An aromatic side chain on a loop, a phenylalanine next to a proline, is the most distinctive feature of this site on the DUF7662 domain-containing protein. Around it, helices and loops present a mix of hydrophobic and charged residues. The structures and binding outcomes described here all come from computational prediction, and none has been measured.

The target sequence is: MVHTRQKKYDTITHYLKTNGGSQVTLTFTQFDELLFPHSGLPKTAKTDVDWWANDYKHPEKGAYGWLNASYQVVQVNLEKEYVVFNKLLKSAWYV

The starting design, a 65-residue minibinder, is: LTLEEVEAQYQQLRATIRRIAAGFYSEEEPGEGKEDRMSEATHNLIIRLIEELMGLKMQIEALAQ

Computed backbone of the complex, before any changes:
């Protein structure tokens, strides 16, 4: 109870820090597997590109996961069900 | 290791992670109270186990190719 930080996407941060290169592509299935044993990405992540916004304004969303690893979403393809992250030379926390 | 052996290790690790997590959060929402503080330490363990799980998944994909 000390803080209300979402814990669900911390595995994304860890994964990107330890397994990421300059660009990482994850299918939504791979993303869901990183969120195990949670139920995976919410429906809005799979239907609304705005869920993937690169800012901290919505702490209930997943952006802190990749931003805390210094990655930014550069492409999301809802039809083919994947997301592409680029490693940033500087942090994306300024938004 | 054969593909079948790596798949078995993957499923065994998935079951272990689910068992470790079983008292602490639902598929949608974690609990509160001492689970919140304990889930920090257990949370870090789960993060490391998920890293191992993804490593096994990558091996499965490589062997299947």
């Amino acid at each position: 109870m000390v803080h209300t930080r979402q814990k669900k996407y911390d595995t994304i941060t860890h994964y990107l820090k330890t397994n990421g290169g300059s660009q990482v592509t994850l299918t939504f299935t791979q993303f869901d597997e990183l969120l195990f044993p949670h139920s995976g990405l919410p429906k809005t992540a799979k239907t609304d590109v705005d869920w993937w916004a690169n800012d901290y304004k919505h702490p209930e969303k997943g952006a802190y996961g990749w931003l805390n690893a210094s990655y930014q979403v550069v492409q999301v393809n809802l039809e083919k069900e994947y997301v592409v992250f680029n490693k940033l030379l500087k942090s994306a926390w300024y938004v | 290791l054969t593909l079948e052996e790596v798949e078995a290790q993957y499923q065994q690790l998935r079951a272990t992670i689910r068992r470790i997590a079983a008292g602490f959060y639902s598929e949608e929402e974690p609990g509160e109270g001492k689970e919140d503080r304990m889930s920090e330490a257990t949370h870090n363990l789960i993060i490391r186990l998920i890293e191992e799980l993804m490593g096994l998944k990558m091996q499965i994909e490589a062997l299947a190719q």

The binder meets the target with two helices and the loop between them. On the first helix, Arg14, Ile17 and Arg18 gather around target Phe36. The second helix runs from His43, beside target Lys7 and Asp10, to Lys57, beside target Glu33. Each trial is made on, and compared with, the working design, meaning the best design so far.

The first trial makes the substitution E51I in the binder's second helix, and we'd expect binding to be much stronger than the starting design's. Glu51 hydrogen-bonds to target His14, whereas isoleucine rests against both His14 and Tyr15, which suggests that these rings suit a hydrophobic partner better than a charged one. Among other adjustments, binder Tyr10 gains a hydrogen bond to target Glu33, while binder Lys57 loses its salt bridge there. E51I is carried forward.

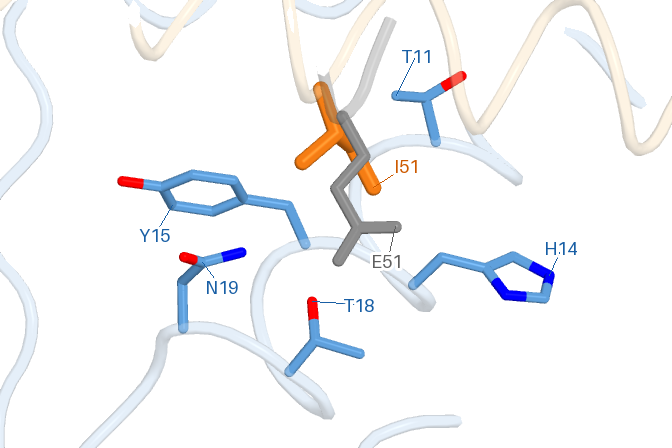
E51I is shown near target His14 and Tyr15, with the old side chain gray, the new one orange and target residues blue. In every panel, a dashed line is a polar contact in that particular model; a bond that most other predictions lack is treated as absent in the text.

Next comes I50F, and against the working design this variant is predicted to bind far more weakly. Binder Ile50 fits among target Thr11, Leu34 and Phe36. The variant yields no reliable model of the complex, so its contacts cannot be read, but a rigid ring is plausibly too bulky for that space. Ile50 stays.

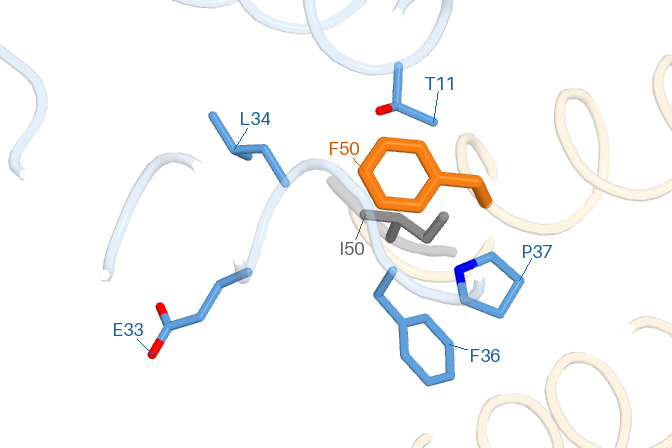
I50F is shown with target Thr11, Leu34 and Phe36.

Making I47N and M54S together hurts predicted binding badly. Binder Ile47 lies against target Asp10, Thr11 and His14, and binder Met54 against target Gln30, Glu33 and Leu34. With polar residues at both positions, the binder cannot be placed with confidence. Lost hydrophobic surface is the likely cause, though the effect cannot be divided between the substitutions, and neither is kept.

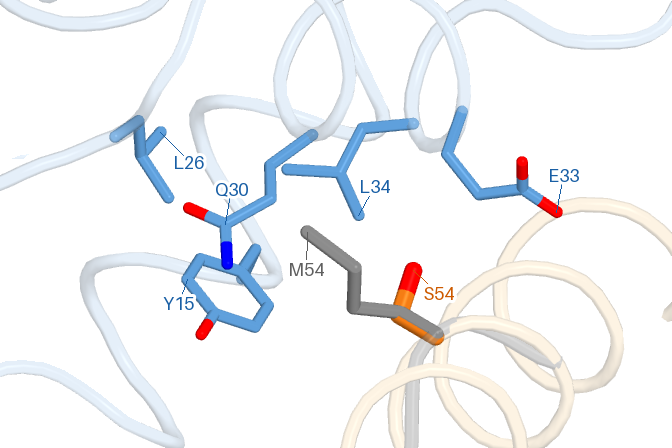
M54S is overlaid on the earlier design's pose, near target Gln30, Glu33 and Leu34.

The R14Q variant should bind the target much less tightly than the working design. Glutamine on the first helix still touches target Phe36, as arginine does, but binder Tyr10 and Met54 no longer pack against target Glu33, even as the salt bridge from binder Lys57 returns. Arginine's flat, charged guanidinium group may be a better partner for the aromatic ring. Arg14 stays.

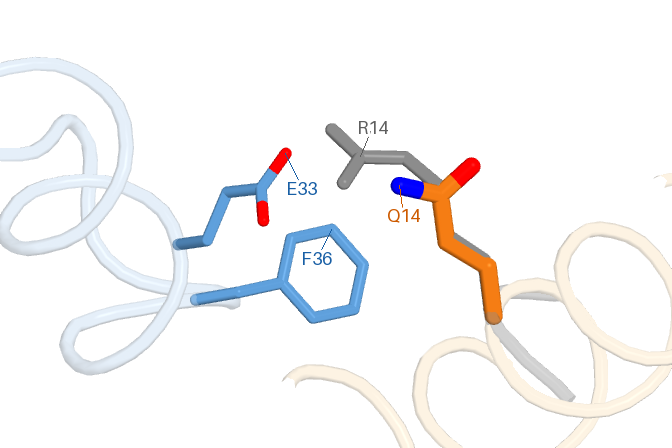
R14Q is shown beside target Glu33 and Phe36.

For H43T, we'd expect binding to be far weaker than the working design's. Binder His43 leans on target Lys7 and Asp10 and hydrogen-bonds to the latter. Threonine meets target Gln6 instead, the binder shifts, and its Ile47 also loses touch with Asp10. The short, branched side chain seems unable to seat this end of the helix in the same way, and it is dropped.

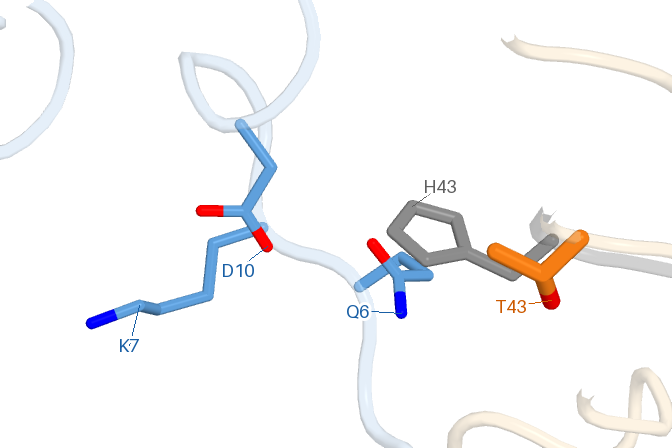
H43T is shown with target Gln6, Lys7 and Asp10.

With L53R, the modelled variant binds more weakly than the working design. Leu53, on the binder's second helix, simply rests against target Glu33. Arginine forms a salt bridge with that residue, hydrogen-bonds to the target backbone at Glu33 and Phe36, and lies against Phe36. These richer contacts do not explain the result, although stripping water from a charged group may cost more than they repay. Leu53 stays.

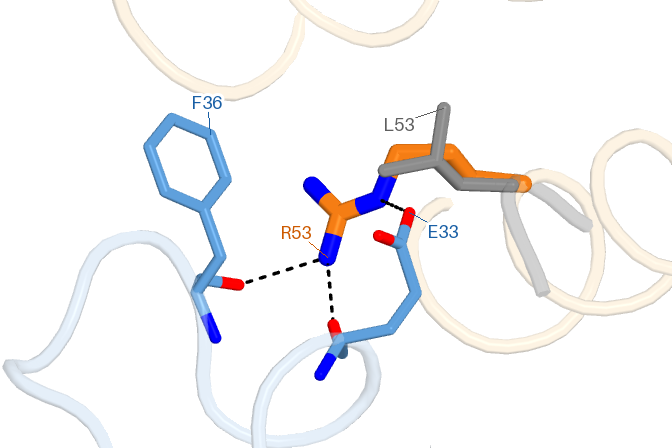
L53R is shown next to target Glu33 and Phe36.

Pairing R14K with L53H greatly hurts computed binding. The lysine remains on target Phe36, while the histidine touches target Glu33 and Phe36 and hydrogen-bonds to the glutamate. Farther away, binder His43 loses its contact with target Lys7 and its hydrogen bond to Asp10, and binder Ile47 leaves Asp10. That loosening may matter, but neither substitution can be blamed alone, and both are set aside.

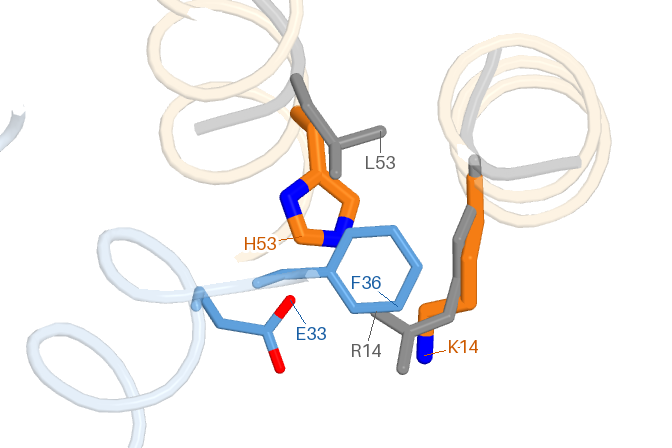
L53H and R14K are shown with target Glu33 and Phe36.

A variant carrying M54F and E61N should bind more tightly than the working design. Phe54 keeps methionine's contacts with target Gln30, Glu33 and Leu34 and also reaches Tyr15. Binder Glu61 only grazes target Gln30, and asparagine there makes no lasting contact. A ring filling out the hydrophobic patch is the likelier explanation, but the substitutions are not tested separately. Both join the working design.

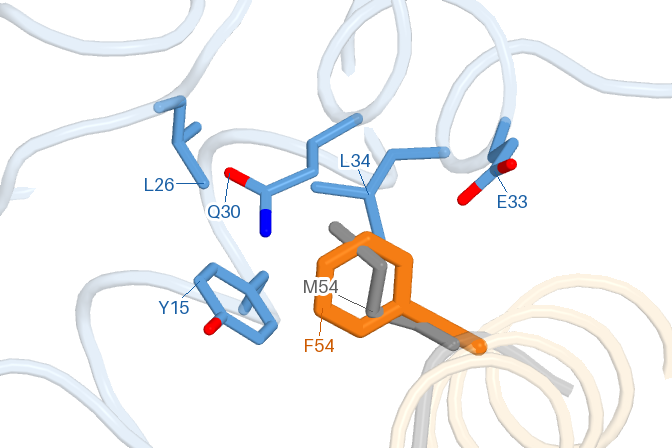
M54F is shown among target Tyr15, Leu26, Gln30, Glu33 and Leu34.

For R14V with Y25E, we'd expect much weaker binding. Valine scarcely reaches target Phe36, and glutamate in the binder's loop gives up tyrosine's packing against target Pro37 and His38. Each substitution withdraws surface from the same target loop, so either or both could account for the loss. Neither is kept.

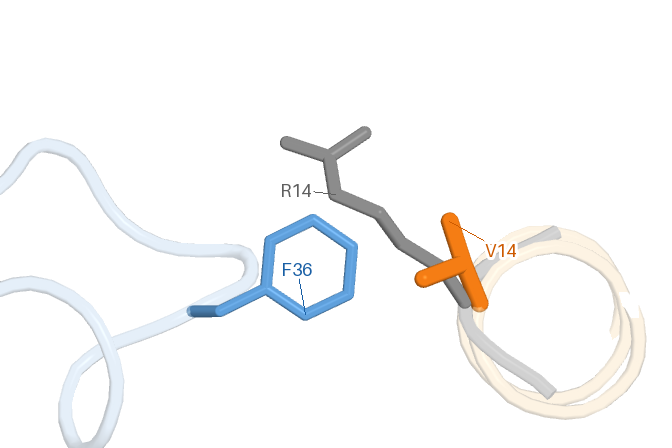
R14V is shown beside target Phe36.

Set against the working design, the G33V variant is predicted to bind more tightly. Gly33, in the binder's loop, has no stable contact with the target, whereas valine nestles against target Pro37 and His38 and makes a backbone hydrogen bond to His38. Its neighbours engage too: binder Gly31 pairs backbone to backbone with target Ser39, and binder Glu32 gains a salt bridge to target Lys8 and a hydrogen bond to His38. Valine probably both adds surface and steadies a flexible loop. Although binder His43 loses its hydrogen bond to target Asp10, G33V is carried forward.

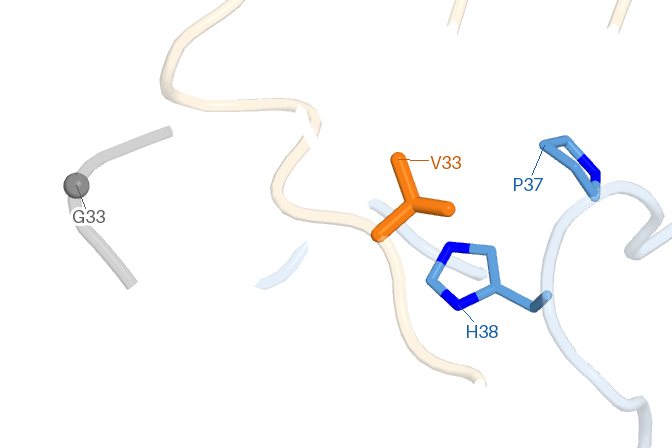
G33V is shown near target Pro37 and His38, with the old binder overlaid on the new pose.

In the same loop, E35Y hurts predicted binding. Binder Glu35 lies along target Lys7 and His38 and hydrogen-bonds to the histidine. Tyrosine sits against target Lys7 and Lys8 and leaves His38. Losing that hydrogen bond, along with a negative charge near the lysines, may outweigh the new packing. Glu35 stays.

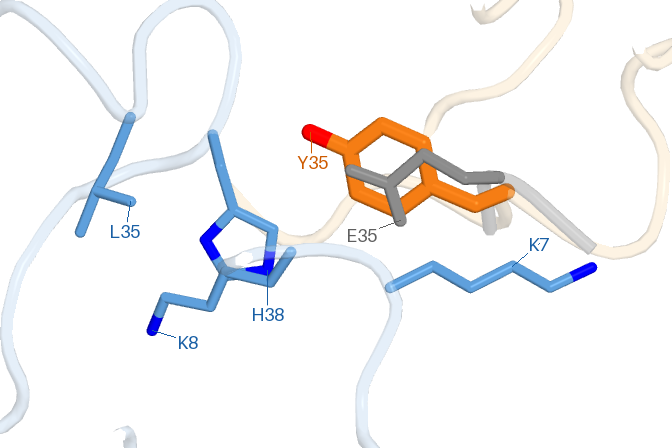
E35Y is shown with target Lys7, Lys8 and His38.

The H43R variant should bind far less tightly than the working design. Arginine makes a salt bridge with target Asp10 but gives up histidine's packing against Lys7 and Asp10. Taken with the threonine result, this suggests that the fit of the compact ring counts for more than a complementary charge. Binder His43 is retained.

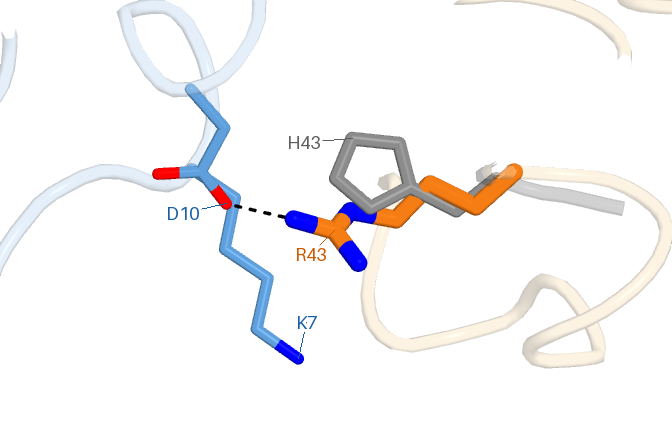
H43R is shown beside target Lys7 and Asp10.

For R18W combined with M58R, we'd expect binding to fall well below the working design's. Tryptophan keeps the contact that binder Arg18 makes with target Phe36, but arginine at binder position 58 loses methionine's contact with target Gln30. The binder shifts, and its Gly31 and Glu32 lose their polar links to target Ser39, Lys8 and His38. Either substitution could drive that movement, and both are dropped.

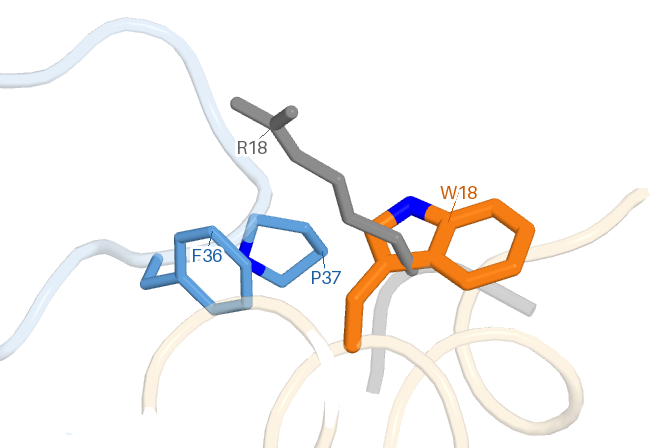
R18W is shown near target Phe36 and Pro37.

With E35I and D36T together in the binder's loop, the modelled variant binds far more weakly. Ile35 still touches target Lys7 and His38, and Thr36 touches target Thr4 as the aspartate does, but the hydrogen bond from position 35 to His38 is gone. The pair also removes negative charge beside a basic stretch of the target, which may add to the penalty. Their separate effects are unknown, and neither is kept.

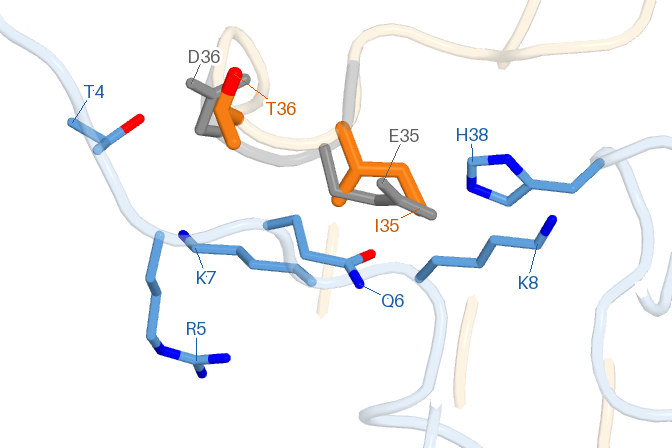
E35I and D36T are shown with target Thr4, Lys7 and His38.

The F54Y substitution hurts computed binding. Tyrosine meets the same target residues as phenylalanine, namely Tyr15, Gln30, Glu33 and Leu34, while binder His43 trades packing against target Asp10 for a hydrogen bond. The contacts offer little explanation, though the added hydroxyl may be partly buried without a partner. Phe54 stays.

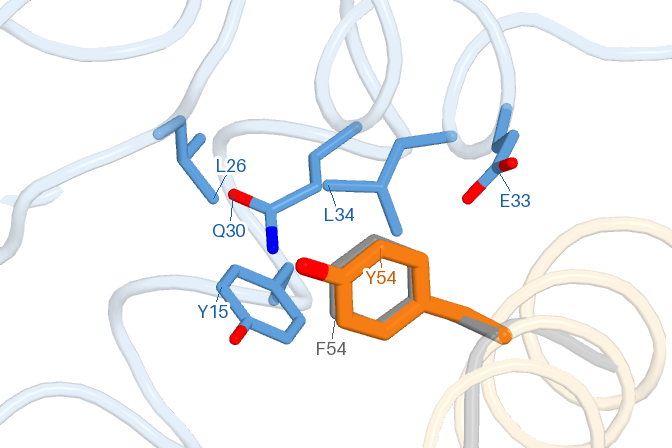
F54Y is shown among target Tyr15, Gln30, Glu33 and Leu34.

The M58N variant should bind much less tightly than the working design. Asparagine does not maintain methionine's contact with target Gln30, the binder moves, and its Gly31 and Glu32 lose the same links as in the variant containing M58R. Since this substitution is made alone, it suggests that Met58 helps hold the second helix in an orientation that lets the distant loop engage. Met58 stays.

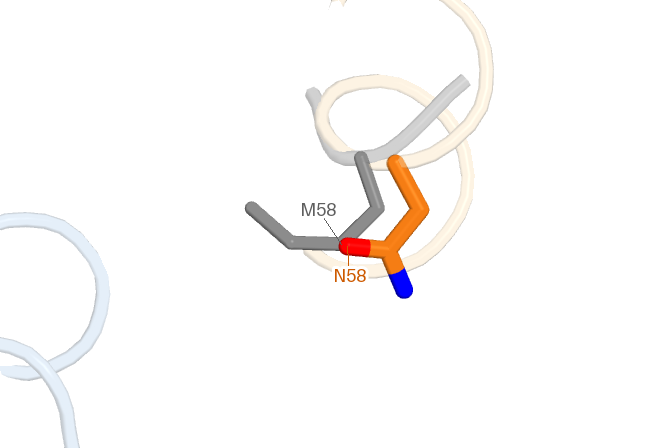
M58N is shown with the old binder overlaid on the new pose.

The best design overall carries E51I, M54F, E61N and G33V. It has a confidently modelled interface and is predicted to bind far more strongly than the starting design.

Its sequence is: LTLEEVEAQYQQLRATIRRIAAGFYSEEEPGEVKEDRMSEATHNLIIRLIIELFGLKMQINALAQ

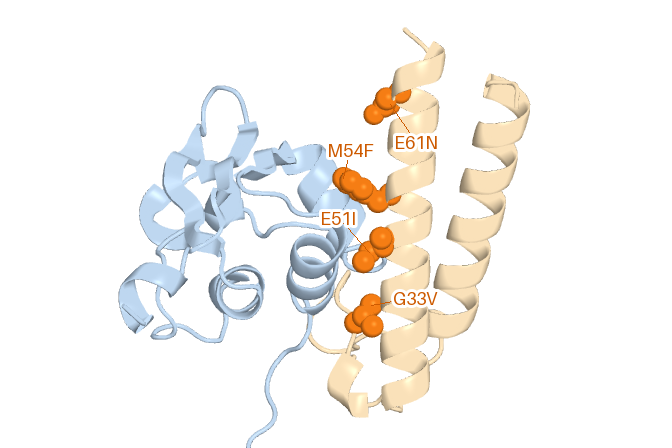
The whole final complex is shown with the target pale blue, the binder pale orange and the side chains that differ from the start as orange spheres.

The predictions favor a binder whose second helix presents a closely fitted hydrophobic face: Ile47 by target Thr11, Ile50 by target Leu34 and Phe36, Ile51 on target His14 and Tyr15, Phe54 between target Tyr15 and Leu34, and Met58 on target Gln30. At binder position 43, histidine fares better than threonine or arginine. On the first helix they favor Arg14 against target Phe36. In the binder's loop they favor Val33 on target Pro37 and His38, with Tyr25 retained nearby, and the acidic Glu32 and Glu35 facing target Lys7, Lys8 and His38.

They argue against a bulky ring at binder position 50, arginine at 53, a hydroxyl on the ring at 54, small polar replacements along the hydrophobic face, and removing the loop's acidic side chains. A new salt bridge alone is a poor guide to predicted affinity here, so each substitution is best judged by whether the helices and the loop all stay seated.